Interviewer: A lysine on a target loop sits among acidic antibody side chains at the centre of this site. The target is a zinc-dependent peptidase from Cyanophyceae, possibly just one domain of it: MQQNSDYLIWAEVMTKEYQRLCNDVQLDRKTVIDSYGATNPAEFFAVATETFFEKPHQLQNQHPALYQLLQRYYQLAPVQWD

The starting binder is an antibody Fv, numbered sequentially along each chain: VH: EVQLEQSGAELMKPGASVKISCKATGYSFTSNTIEWIKQRPGHSLEWIGEIEPYIGRTYYNEKVKGKVTFTADASSNTAYMQLSSLTSEDSAVYYCARDDDVIDYWGQGTTLTVSS VL: DIELTQSPATLSVTPGDSVSLSCRASQSVDDKLHWYQQKSHESPRLLIKYASESVSGIPSRFSGSGSGTDFTLSINSVETEDFGVYFCQQDQSYPLTFGGGTKLDIK

Structure prediction before any mutation:
């Protein structure tokens, strides 16, 4: 993390997105982020990273805040890799 | 340019098993879910289930639990659906389809006829 | 399971007519309702995604509307190539489900 505000933004987005996935999986909803990511926060980060690289357009459409966070973190824009 | 090419028509006996293939070209095979759909004459389209090829996750319609198995081979860009213990109720056209946020491309269909 | 009920079952029209096809969901699917066309002896073809979003390569005379439980596919000035069966499909929740279809016939 570069700054305290960056860490706080990261923690807020990751927590909300993890909770969203857990809720969606409990409701048996079809999700862009694979349901394995609802196992725990560490698996969520791994699965979200896989989704960022494998399905960047879908992630950006359905999870714009998470996509932007991962784009900043990795310094990459996979939606442009088409 | 996206294409899903399915294996040819099958004529099978009750109790047998069959494996239908779906070869993907024109896109990154591991990037998208493959959906499998059944269409019988006089019935609605029925979702059988899906496979996510990059992690191998499958999800089956409860109505086909124990009858169907999905696999995928990333090296050949091919998804497979195996149907077991065939009955006349399994006679249908079976489609594979790419799910890229939405089901956007369909295979040509594979006709399965189960006849004694 | 989320049931999709399409009406009417069959619609007979003259080319040039404008028509609306209904799809009703047994519970909310938000905007995750998609429309397909299937012509005789062909695979389904995606027409409209997310209730109302256009799809590349689909004529602009096709449009969709609705959200939640009530959805409409509209065809402005039907052409002879439009005859076939139209299905709605939801992917909000597992299992994915299709409507029973509306057959569009020439009068």
């Amino acid at each position: 993390m570069q700054q305290n505000s960056d860490y706080l933004i990261w923690a807020e987005v990751m927590t909300k997105e993890y909770q969203r996935l857990c809720n969606d999986v409990q409701l048996d909803r079809k999700t862009v982020i694979d349901s394995y990511g609802a196992t725990n926060p560490a698996e969520f980060f791994a699965v979200a990273t896989e989704t960022f690289f494998e399905k960047p357009h879908q992630l950006q459409n359905q999870h714009p805040a998470l996509y932007q966070l991962l784009q900043r973190y990795y310094q990459l824009a996979p939606v442009q890799w088409d | 340019e996206v294409q899903l090419e399915q294996s040819g028509a099958e004529l099978m006996k009750p109790g047998a098993s069959v494996k239908i293939s779906c070869k993907a070209t024109g896109y990154s095979f591991t990037s998208n879910t493959i959906e499998w759909i059944k269409q019988r004459p006089g019935h609605s389209l029925e979702w059988i289930g899906e496979i996510e090829p990059y992690i191998g996750r499958t999800y089956y319609n409860e109505k086909v639990k124990g009858k169907v198995t999905f696999t995928a081979d990333a090296s050949s860009n091919t998804a497979y659906m195996q149907l077991s213990s065939l009955t006349s109720e399994d006679s249908a056209v079976y489609y594979c389809a790419r799910d890229d946020d939405v089901i956007d491309y369909w295979g040509q269909g594979t006709t399965l006829t189960v006849s004694s | 399971d989320i049931e999709l009920t399409q009406s009417p079952a069959t619609l007979s029209v003259t080319p040039g007519d404008s028509v609306s096809l209904s799809c009703r969901a047994s519970q909310s699917v938000d905007d995750k309702l998609h429309w397909y066309q299937q012509k005789s002896h062909e695979s389904p073809r995606l027409l409209i995604k997310y209730a109302s979003e256009s799809v590349s390569g689909i004529p602009s005379r096709f449009s969709g509307s609705g959200s939640g439980t009530d959805f409409t596919l509209s065809i402005n000035s039907v052409e002879t190539e439009d005859f076939g069966v139209y299905f709605c499909q939801q992917d909000q929740s597992y299992p994915l489900t299709f409507g029973g279809g509306t057959k569009l016939d020439i009068k």

What holds that lysine?

Designer: Every structure and outcome here is computed, and none has been checked by experiment. The lysine is target Lys30, which forms salt bridges with VH Glu35, Glu50 and Asp99. Its loop region runs from Asp28 to Asp34. Nearby, the target presents Glu50, Glu54, Gln58 and Gln62 on helices, and Lys55 on a loop.

Interviewer: How does the mutant with VH Asn32→His in CDR-H1 and Tyr54→Trp in CDR-H2 fare?

Designer: It is predicted to be neutral. His32 only grazes target Gln58, as Asn did. Trp54 rests against target Glu54, whereas Tyr just brushed target Glu50. However, VH Ile55 and Arg57 lose their hold on target Asp34, which may cancel any gain.

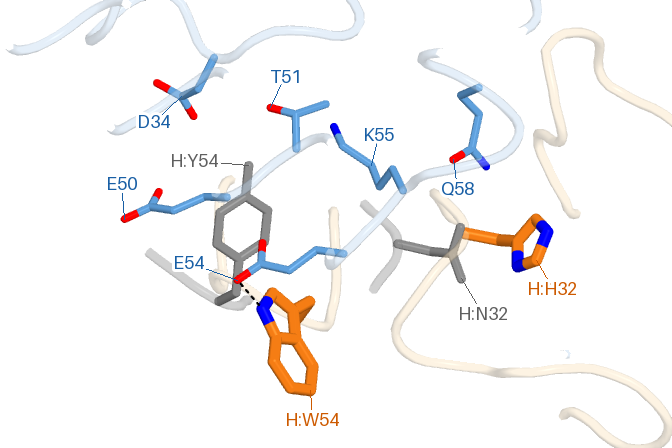
VH Tyr54→Trp and Asn32→His near target Glu50, Glu54 and Gln58, with old side chains gray, new ones orange and target residues blue. Dashes in these pictures mark polar contacts in a single prediction; the text counts only contacts that most of the models share.

Interviewer: What about VH Asp101→Ser, in CDR-H3?

Designer: It scores level with the starting design. Asp lies against target Gln58, while the smaller Ser hardly reaches Gln58 or Gln62. Neither the charge nor that packing seems to contribute much.

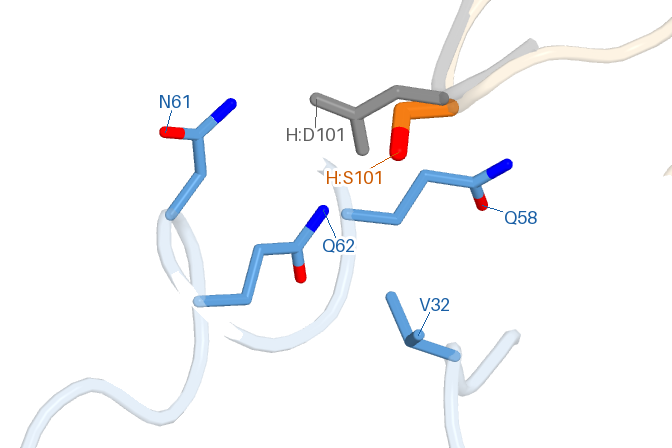
VH Asp101→Ser beside target Val32, Gln58 and Gln62.

Interviewer: And VH Tyr54→Trp alone?

Designer: Predicted affinity is essentially unchanged. The indole hydrogen-bonds to target Glu50 and covers Glu54, going beyond Tyr's light touch, but VH Ile55 again comes away from target Asp34. The larger ring appears to trade one contact for another.

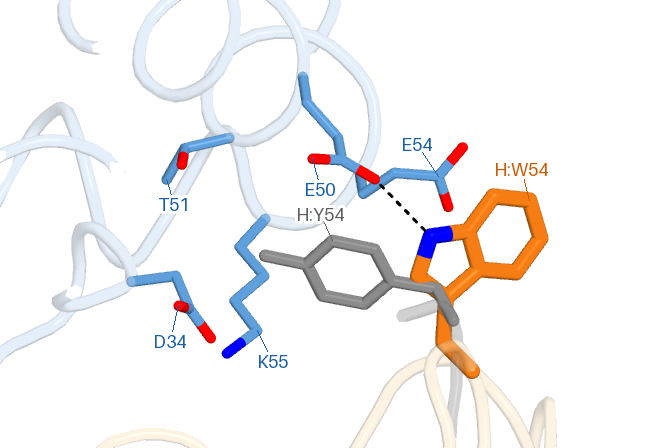
VH Tyr54→Trp near target Asp34, Glu50 and Glu54.

Interviewer: What happens with VH Asp99→Tyr in CDR-H3 and VL Tyr94→Thr in CDR-L3?

Designer: That mutant scores far below the starting design and has no reliable pose. Asp99 supplied a salt bridge to target Lys30, and Tyr94 lay along target Asp28, Arg29 and Lys30, with a backbone hydrogen bond to Asp28. Losing either the charge or the ring could be responsible.

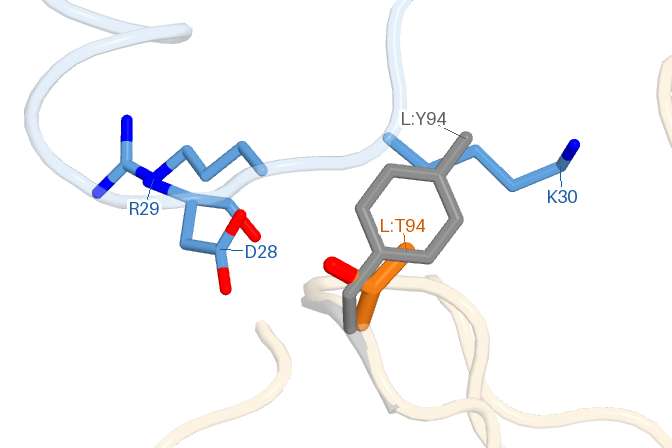
VL Tyr94→Thr overlaid on the earlier pose, by target Asp28, Arg29 and Lys30.

Interviewer: Take VH Thr30→Phe in CDR-H1 and Asp99→Pro, with VL Leu96→Ala in CDR-L3.

Designer: The combination is predicted to be strongly deleterious, and its placement is uncertain. Thr30 had only skimmed target Glu54, and Leu96 target Lys30. Removing the Asp99 salt bridge is a plausible cause, and proline may also distort CDR-H3, but the substitutions cannot be separated.

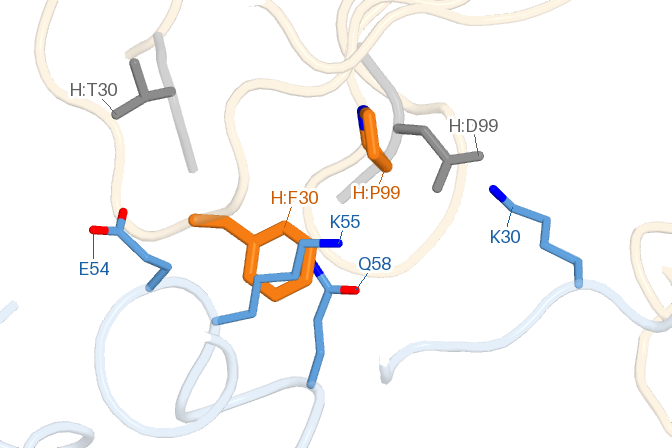
VH Thr30→Phe and Asp99→Pro overlaid on the earlier pose, near target Lys30 and Glu54.

Interviewer: How about VH Ile55→Arg in CDR-H2 with VL Tyr94→Ser?

Designer: It comes out far behind in the prediction. Ile55 had rested on target Asp34, where Arg might seem a natural partner, but no dependable pose emerges to show such a pairing. Ser also cannot cover the Lys30 loop as Tyr94 does, which may be the greater loss.

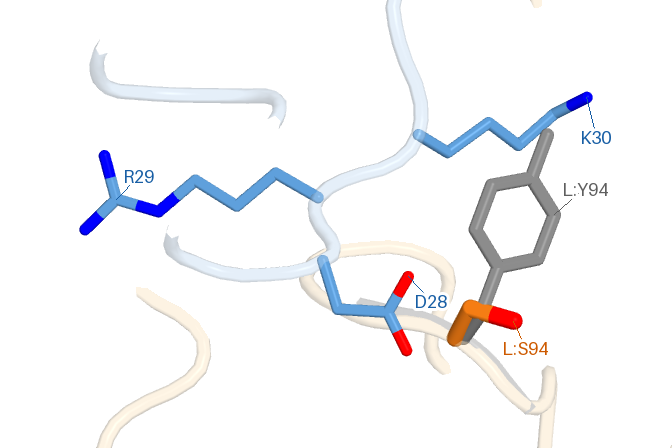
VL Tyr94→Ser overlaid on the earlier pose, beside target Asp28, Arg29 and Lys30.

Interviewer: What of VH Ser31→Asn in CDR-H1 and Asp101→Phe, plus VL Ser93→Ile in CDR-L3?

Designer: Predicted affinity is lower. Originally Ser31 hydrogen-bonds to the backbone of target Glu54, Asp101 meets Gln58, and Ser93 lightly touches the Lys30 loop. All the replacements are bulkier, but without a trustworthy pose the contacts cannot say which is at fault.

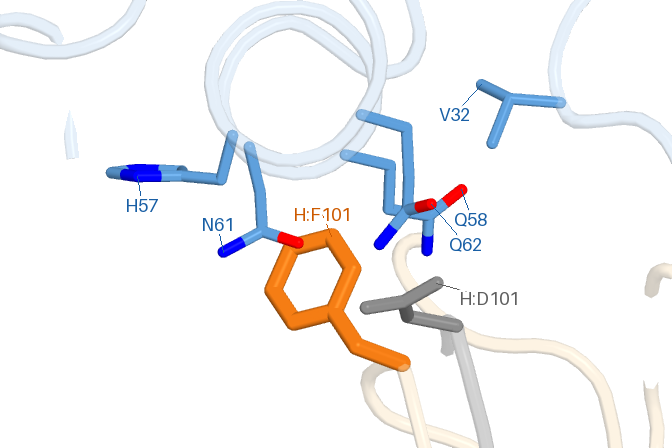
VH Asp101→Phe with target Val32, His57, Gln58 and Gln62.

Interviewer: And VL Asp91→Asn with Gln92→Phe, both in CDR-L3?

Designer: This mutant scores above the starting design and becomes the running best. Phe92 keeps the backbone hydrogen bond to target Lys30 and adds packing against Arg29, whose flat guanidinium group and long chain suit an aromatic neighbor. Asn91, like Asp, scarcely touches Lys30. VL Leu96 now meets Lys30 and VH Arg57 lies against target Asp34, although VH Glu52 loses its salt bridge to target Lys55. The ring is a likely contributor, but both substitutions are carried forward together.

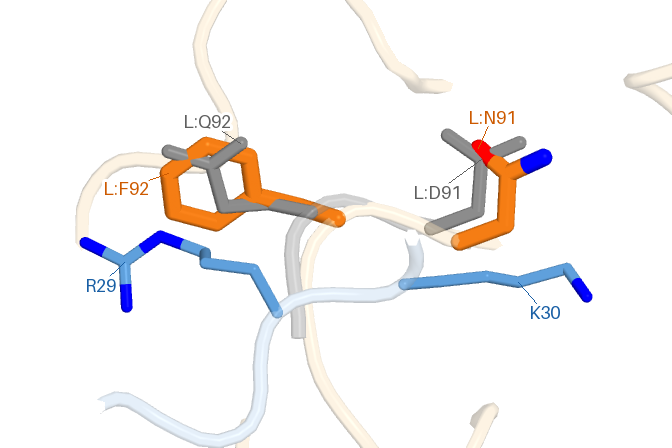
VL Gln92→Phe and Asp91→Asn beside target Arg29 and Lys30.

Interviewer: What does VH Ser28→Asn in CDR-H1 do, together with VL Phe92→Tyr?

Designer: The pair is predicted to be neutral, so the running best stands. Position 28 stays at the fringe of target Glu54. Tyr92 preserves Phe's contacts and adds a hydrogen bond to target Arg29, with no evident benefit. Either ring seems to serve.

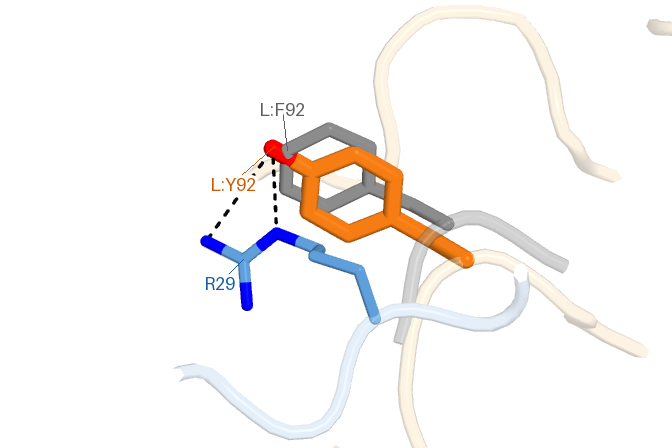
VL Phe92→Tyr next to target Arg29.

Interviewer: Consider VH Thr33→Glu in CDR-H1, with Asp100→Glu and Asp101→Phe in CDR-H3.

Designer: Predicted affinity is much higher, and all three enter the running best. Thr33 had no stable contact, whereas Glu33 forms a salt bridge with target Lys30. Glu100 packs against target Gln58, where Asp made a hydrogen bond. Phe101 extends beyond Gln58 to Lys30, Thr31, Val32 and Gln62, spanning loop and helix, while VL Leu96 slips off Lys30. The added charge and nonpolar surface both look helpful. Still, Phe101 also appeared in a mutant that fell behind, so its setting seems to matter.

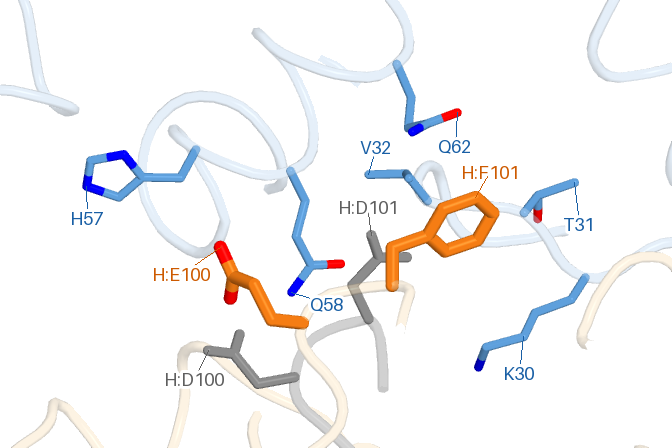
VH Asp101→Phe and Asp100→Glu among target Lys30, Thr31, Val32, Gln58 and Gln62.

Interviewer: What about VH Asn32→Gln and Phe101→Lys, with VL Ser93→His?

Designer: They score far below the running best. Lys101 retains only Gln58 from the patch Phe covered, and brings positive charge toward the Lys30 region. Gln32 remains peripheral, while His93 reaches target Arg29 and the Leu27 backbone. VH Ser31 loses its bond to the target Glu54 backbone, VH Glu100 leaves Gln58, and VH Glu33 and Glu52 approach the like-charged target Asp34. I suspect the missing ring most.

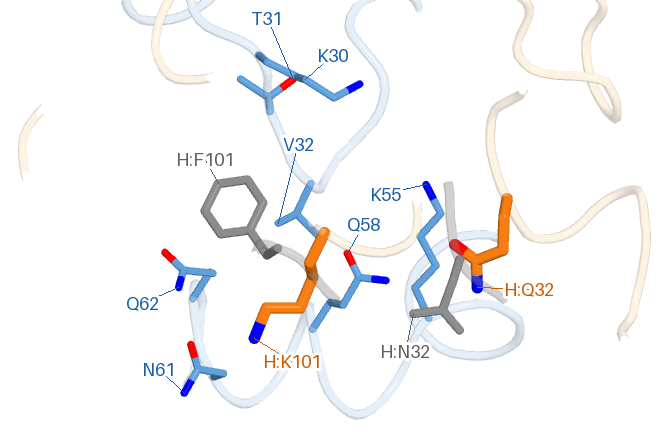
VH Phe101→Lys and Asn32→Gln near target Lys30, Val32, Lys55 and Gln58.

Interviewer: And VH Glu100→His by itself?

Designer: That is predicted to be deleterious. Glu lies against target Gln58, but His hardly meets it. VH Phe101 shifts from target Lys30 and Thr31 toward His57, and VH Tyr59 loses its hydrogen bond to target Asp28. A new salt bridge from VH Glu33 to target Lys55 does not compensate. An acid here may engage Gln58 while helping to position the neighboring ring.

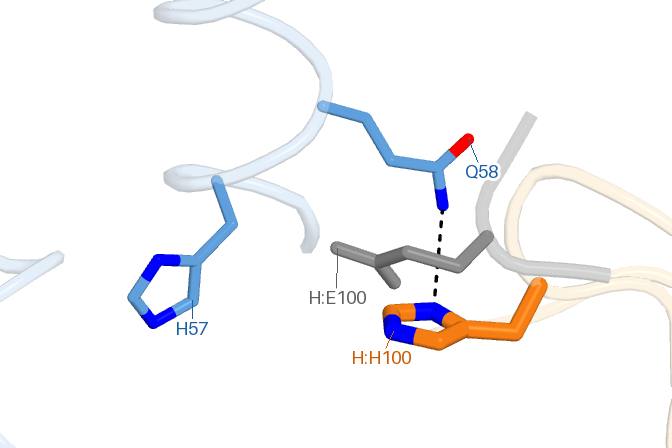
VH Glu100→His beside target His57 and Gln58.

Interviewer: How does VH Ile55→Leu fare with VL Ser93→Asn and Tyr94→Val?

Designer: It falls far behind in the prediction. Leu55 brushes target Glu50 instead of Asp34, and Asn93 gains a hydrogen bond to Arg29. Val94 keeps the backbone bond to Asp28 but packs only against Lys30. VH Glu33 swaps Lys30 for Lys55 and Gln58, and VH Ser31 and Tyr59 lose hydrogen bonds. Every mutant with a smaller residue at VL 94 has done badly, suggesting the ring matters, though each carries other substitutions.

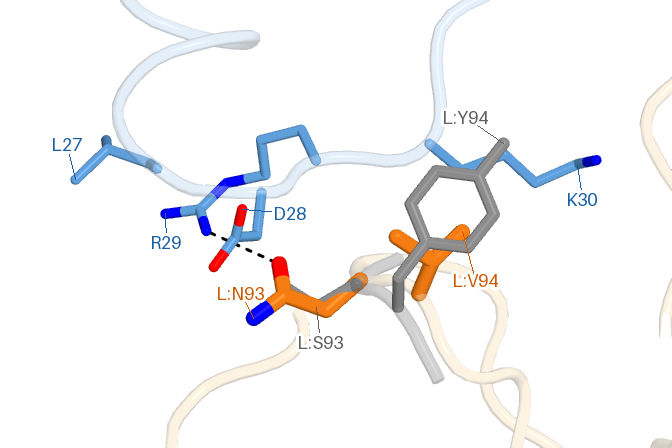
VL Tyr94→Val and Ser93→Asn along target Leu27, Asp28, Arg29 and Lys30.

Interviewer: What about VH Glu52→Asp, in CDR-H2?

Designer: It is predicted to be beneficial and joins the running best. Glu was only just touching target Lys55, whereas Asp forms a salt bridge with it. VH Glu33 now pairs with Lys55 too, and VH Ser31 adds a backbone hydrogen bond to target Glu54. The shorter acid seems to let this region fit more closely, despite lying near the negative charge of target Asp34.

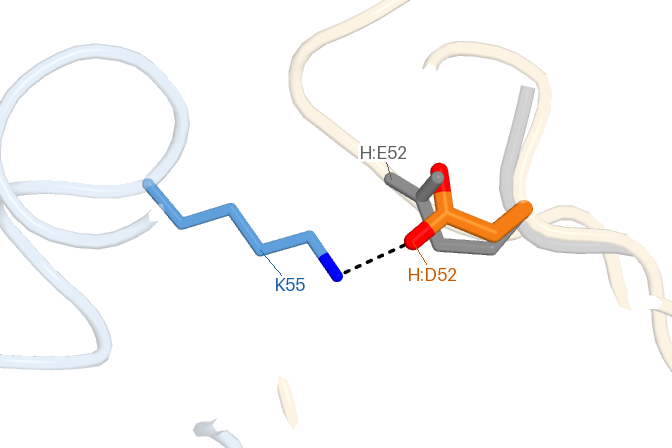
VH Glu52→Asp next to target Lys55.

Interviewer: Suppose VH Thr30→Ile and Asp52→Glu come with VL Leu96→Arg.

Designer: The mutant scores below the running best and adopts a different pose. Ile30 lacks the hydroxyl with which Thr bonds to target Glu54, and Glu52 loses Lys55. Leu96 had been resting on target Lys30, but Arg bonds to the target Asn61 backbone instead. Repulsion from Lys30 could contribute, though reversing the favorable Asp52 substitution probably costs something too.

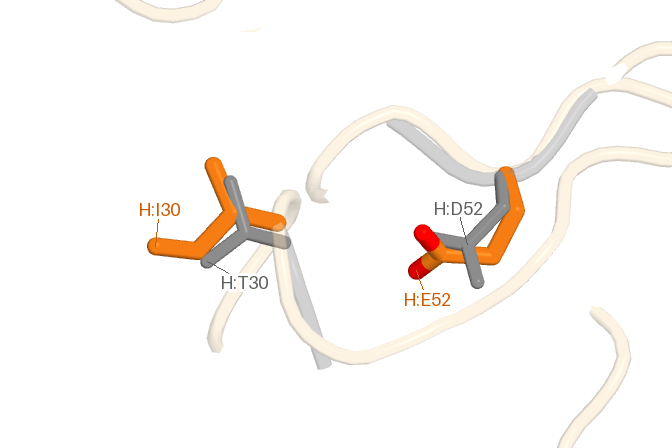
VH Asp52→Glu and Thr30→Ile, with the old binder overlaid on the new pose and no target residue near enough to draw.

Interviewer: And VH Ser31→Asn on its own?

Designer: It comes out about even in the prediction. Ser hydrogen-bonds to target Glu54 and Gln58, while Asn merely skirts them, and VH Thr30 loses its bond to Glu54 as well. The contacts do not explain why this costs so little. Ser stays.

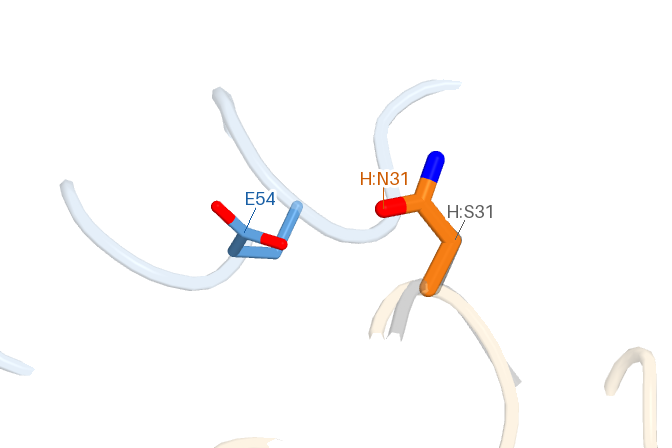
VH Ser31→Asn beside target Glu54.

Interviewer: What does VH Glu33→Asp do?

Designer: Predicted affinity hardly moves, and Glu is retained. Asp keeps the salt bridges to target Lys30 and Lys55, although VH Arg57 comes near the similarly charged Lys55. Charge appears to matter more than length here.

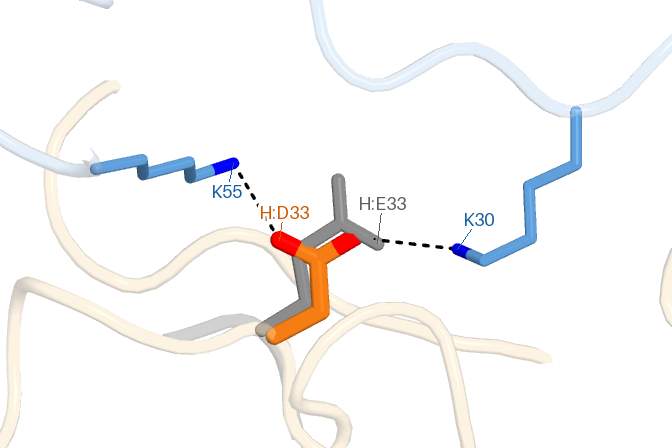
VH Glu33→Asp with target Lys30 and Lys55.

Interviewer: How about VH Arg57→Lys in CDR-H2 with VL Phe92→Pro?

Designer: Predicted affinity is far lower. Lys57 preserves the salt bridge to target Asp34 and adds a hydrogen bond to Ser35. Pro92 keeps the backbone bond to Lys30 but gives up the packing on Arg29. VL Tyr50 gains a bond to target Gln62, while VH Glu33 loses Lys55 and VH Ser31 loses a bond to Glu54. Uncovering Arg29 is a plausible cause, though it is not isolated.

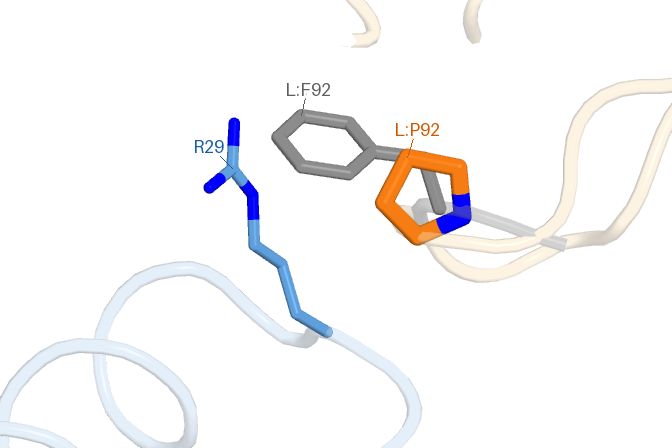
VL Phe92→Pro next to target Arg29.

Interviewer: Which design is best overall?

Designer: The one with VH Thr33→Glu, Glu52→Asp, Asp100→Glu and Asp101→Phe, plus VL Asp91→Asn and Gln92→Phe. It scores far above the start, with a confidently predicted interface: VH: EVQLEQSGAELMKPGASVKISCKATGYSFTSNEIEWIKQRPGHSLEWIGEIDPYIGRTYYNEKVKGKVTFTADASSNTAYMQLSSLTSEDSAVYYCARDEFVIDYWGQGTTLTVSS VL: DIELTQSPATLSVTPGDSVSLSCRASQSVDDKLHWYQQKSHESPRLLIKYASESVSGIPSRFSGSGSGTDFTLSINSVETEDFGVYFCQQNFSYPLTFGGGTKLDIK

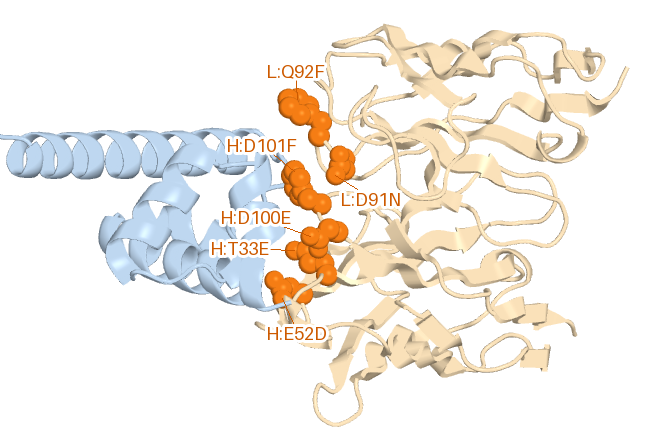
The whole final complex, with the target pale blue, the binder pale orange and side chains that differ from the start as orange spheres.

Interviewer: So what does this target want from a binder?

Designer: The predictions favor acids around its lysines. VH Glu35, Glu50 and Asp99 surround target Lys30, either acid at VH 33 reaches both Lys30 and Lys55, and Asp suits VH 52 better than Glu. VH Glu100 engages target Gln58, and VH Arg57 balances target Asp34.

They also favor aromatic rings around that charged centre: VH Phe101 between the target loop and helix, Phe or Tyr at VL 92 against Arg29, and VL Tyr94 along Asp28 to Lys30. Backbone hydrogen bonds from VL 92 and 94 help hold the loop, but mutants that keep those bonds and lose a ring still fall behind.

The predictions argue against His at VH 100 and, on evidence from combined substitutions only, against replacing those rings, removing VH Asp99 or placing positive charge near target Lys30. Extra hydrogen bonds at the rim, as from VH Trp54 or VL Tyr92, bring no clear predicted gain.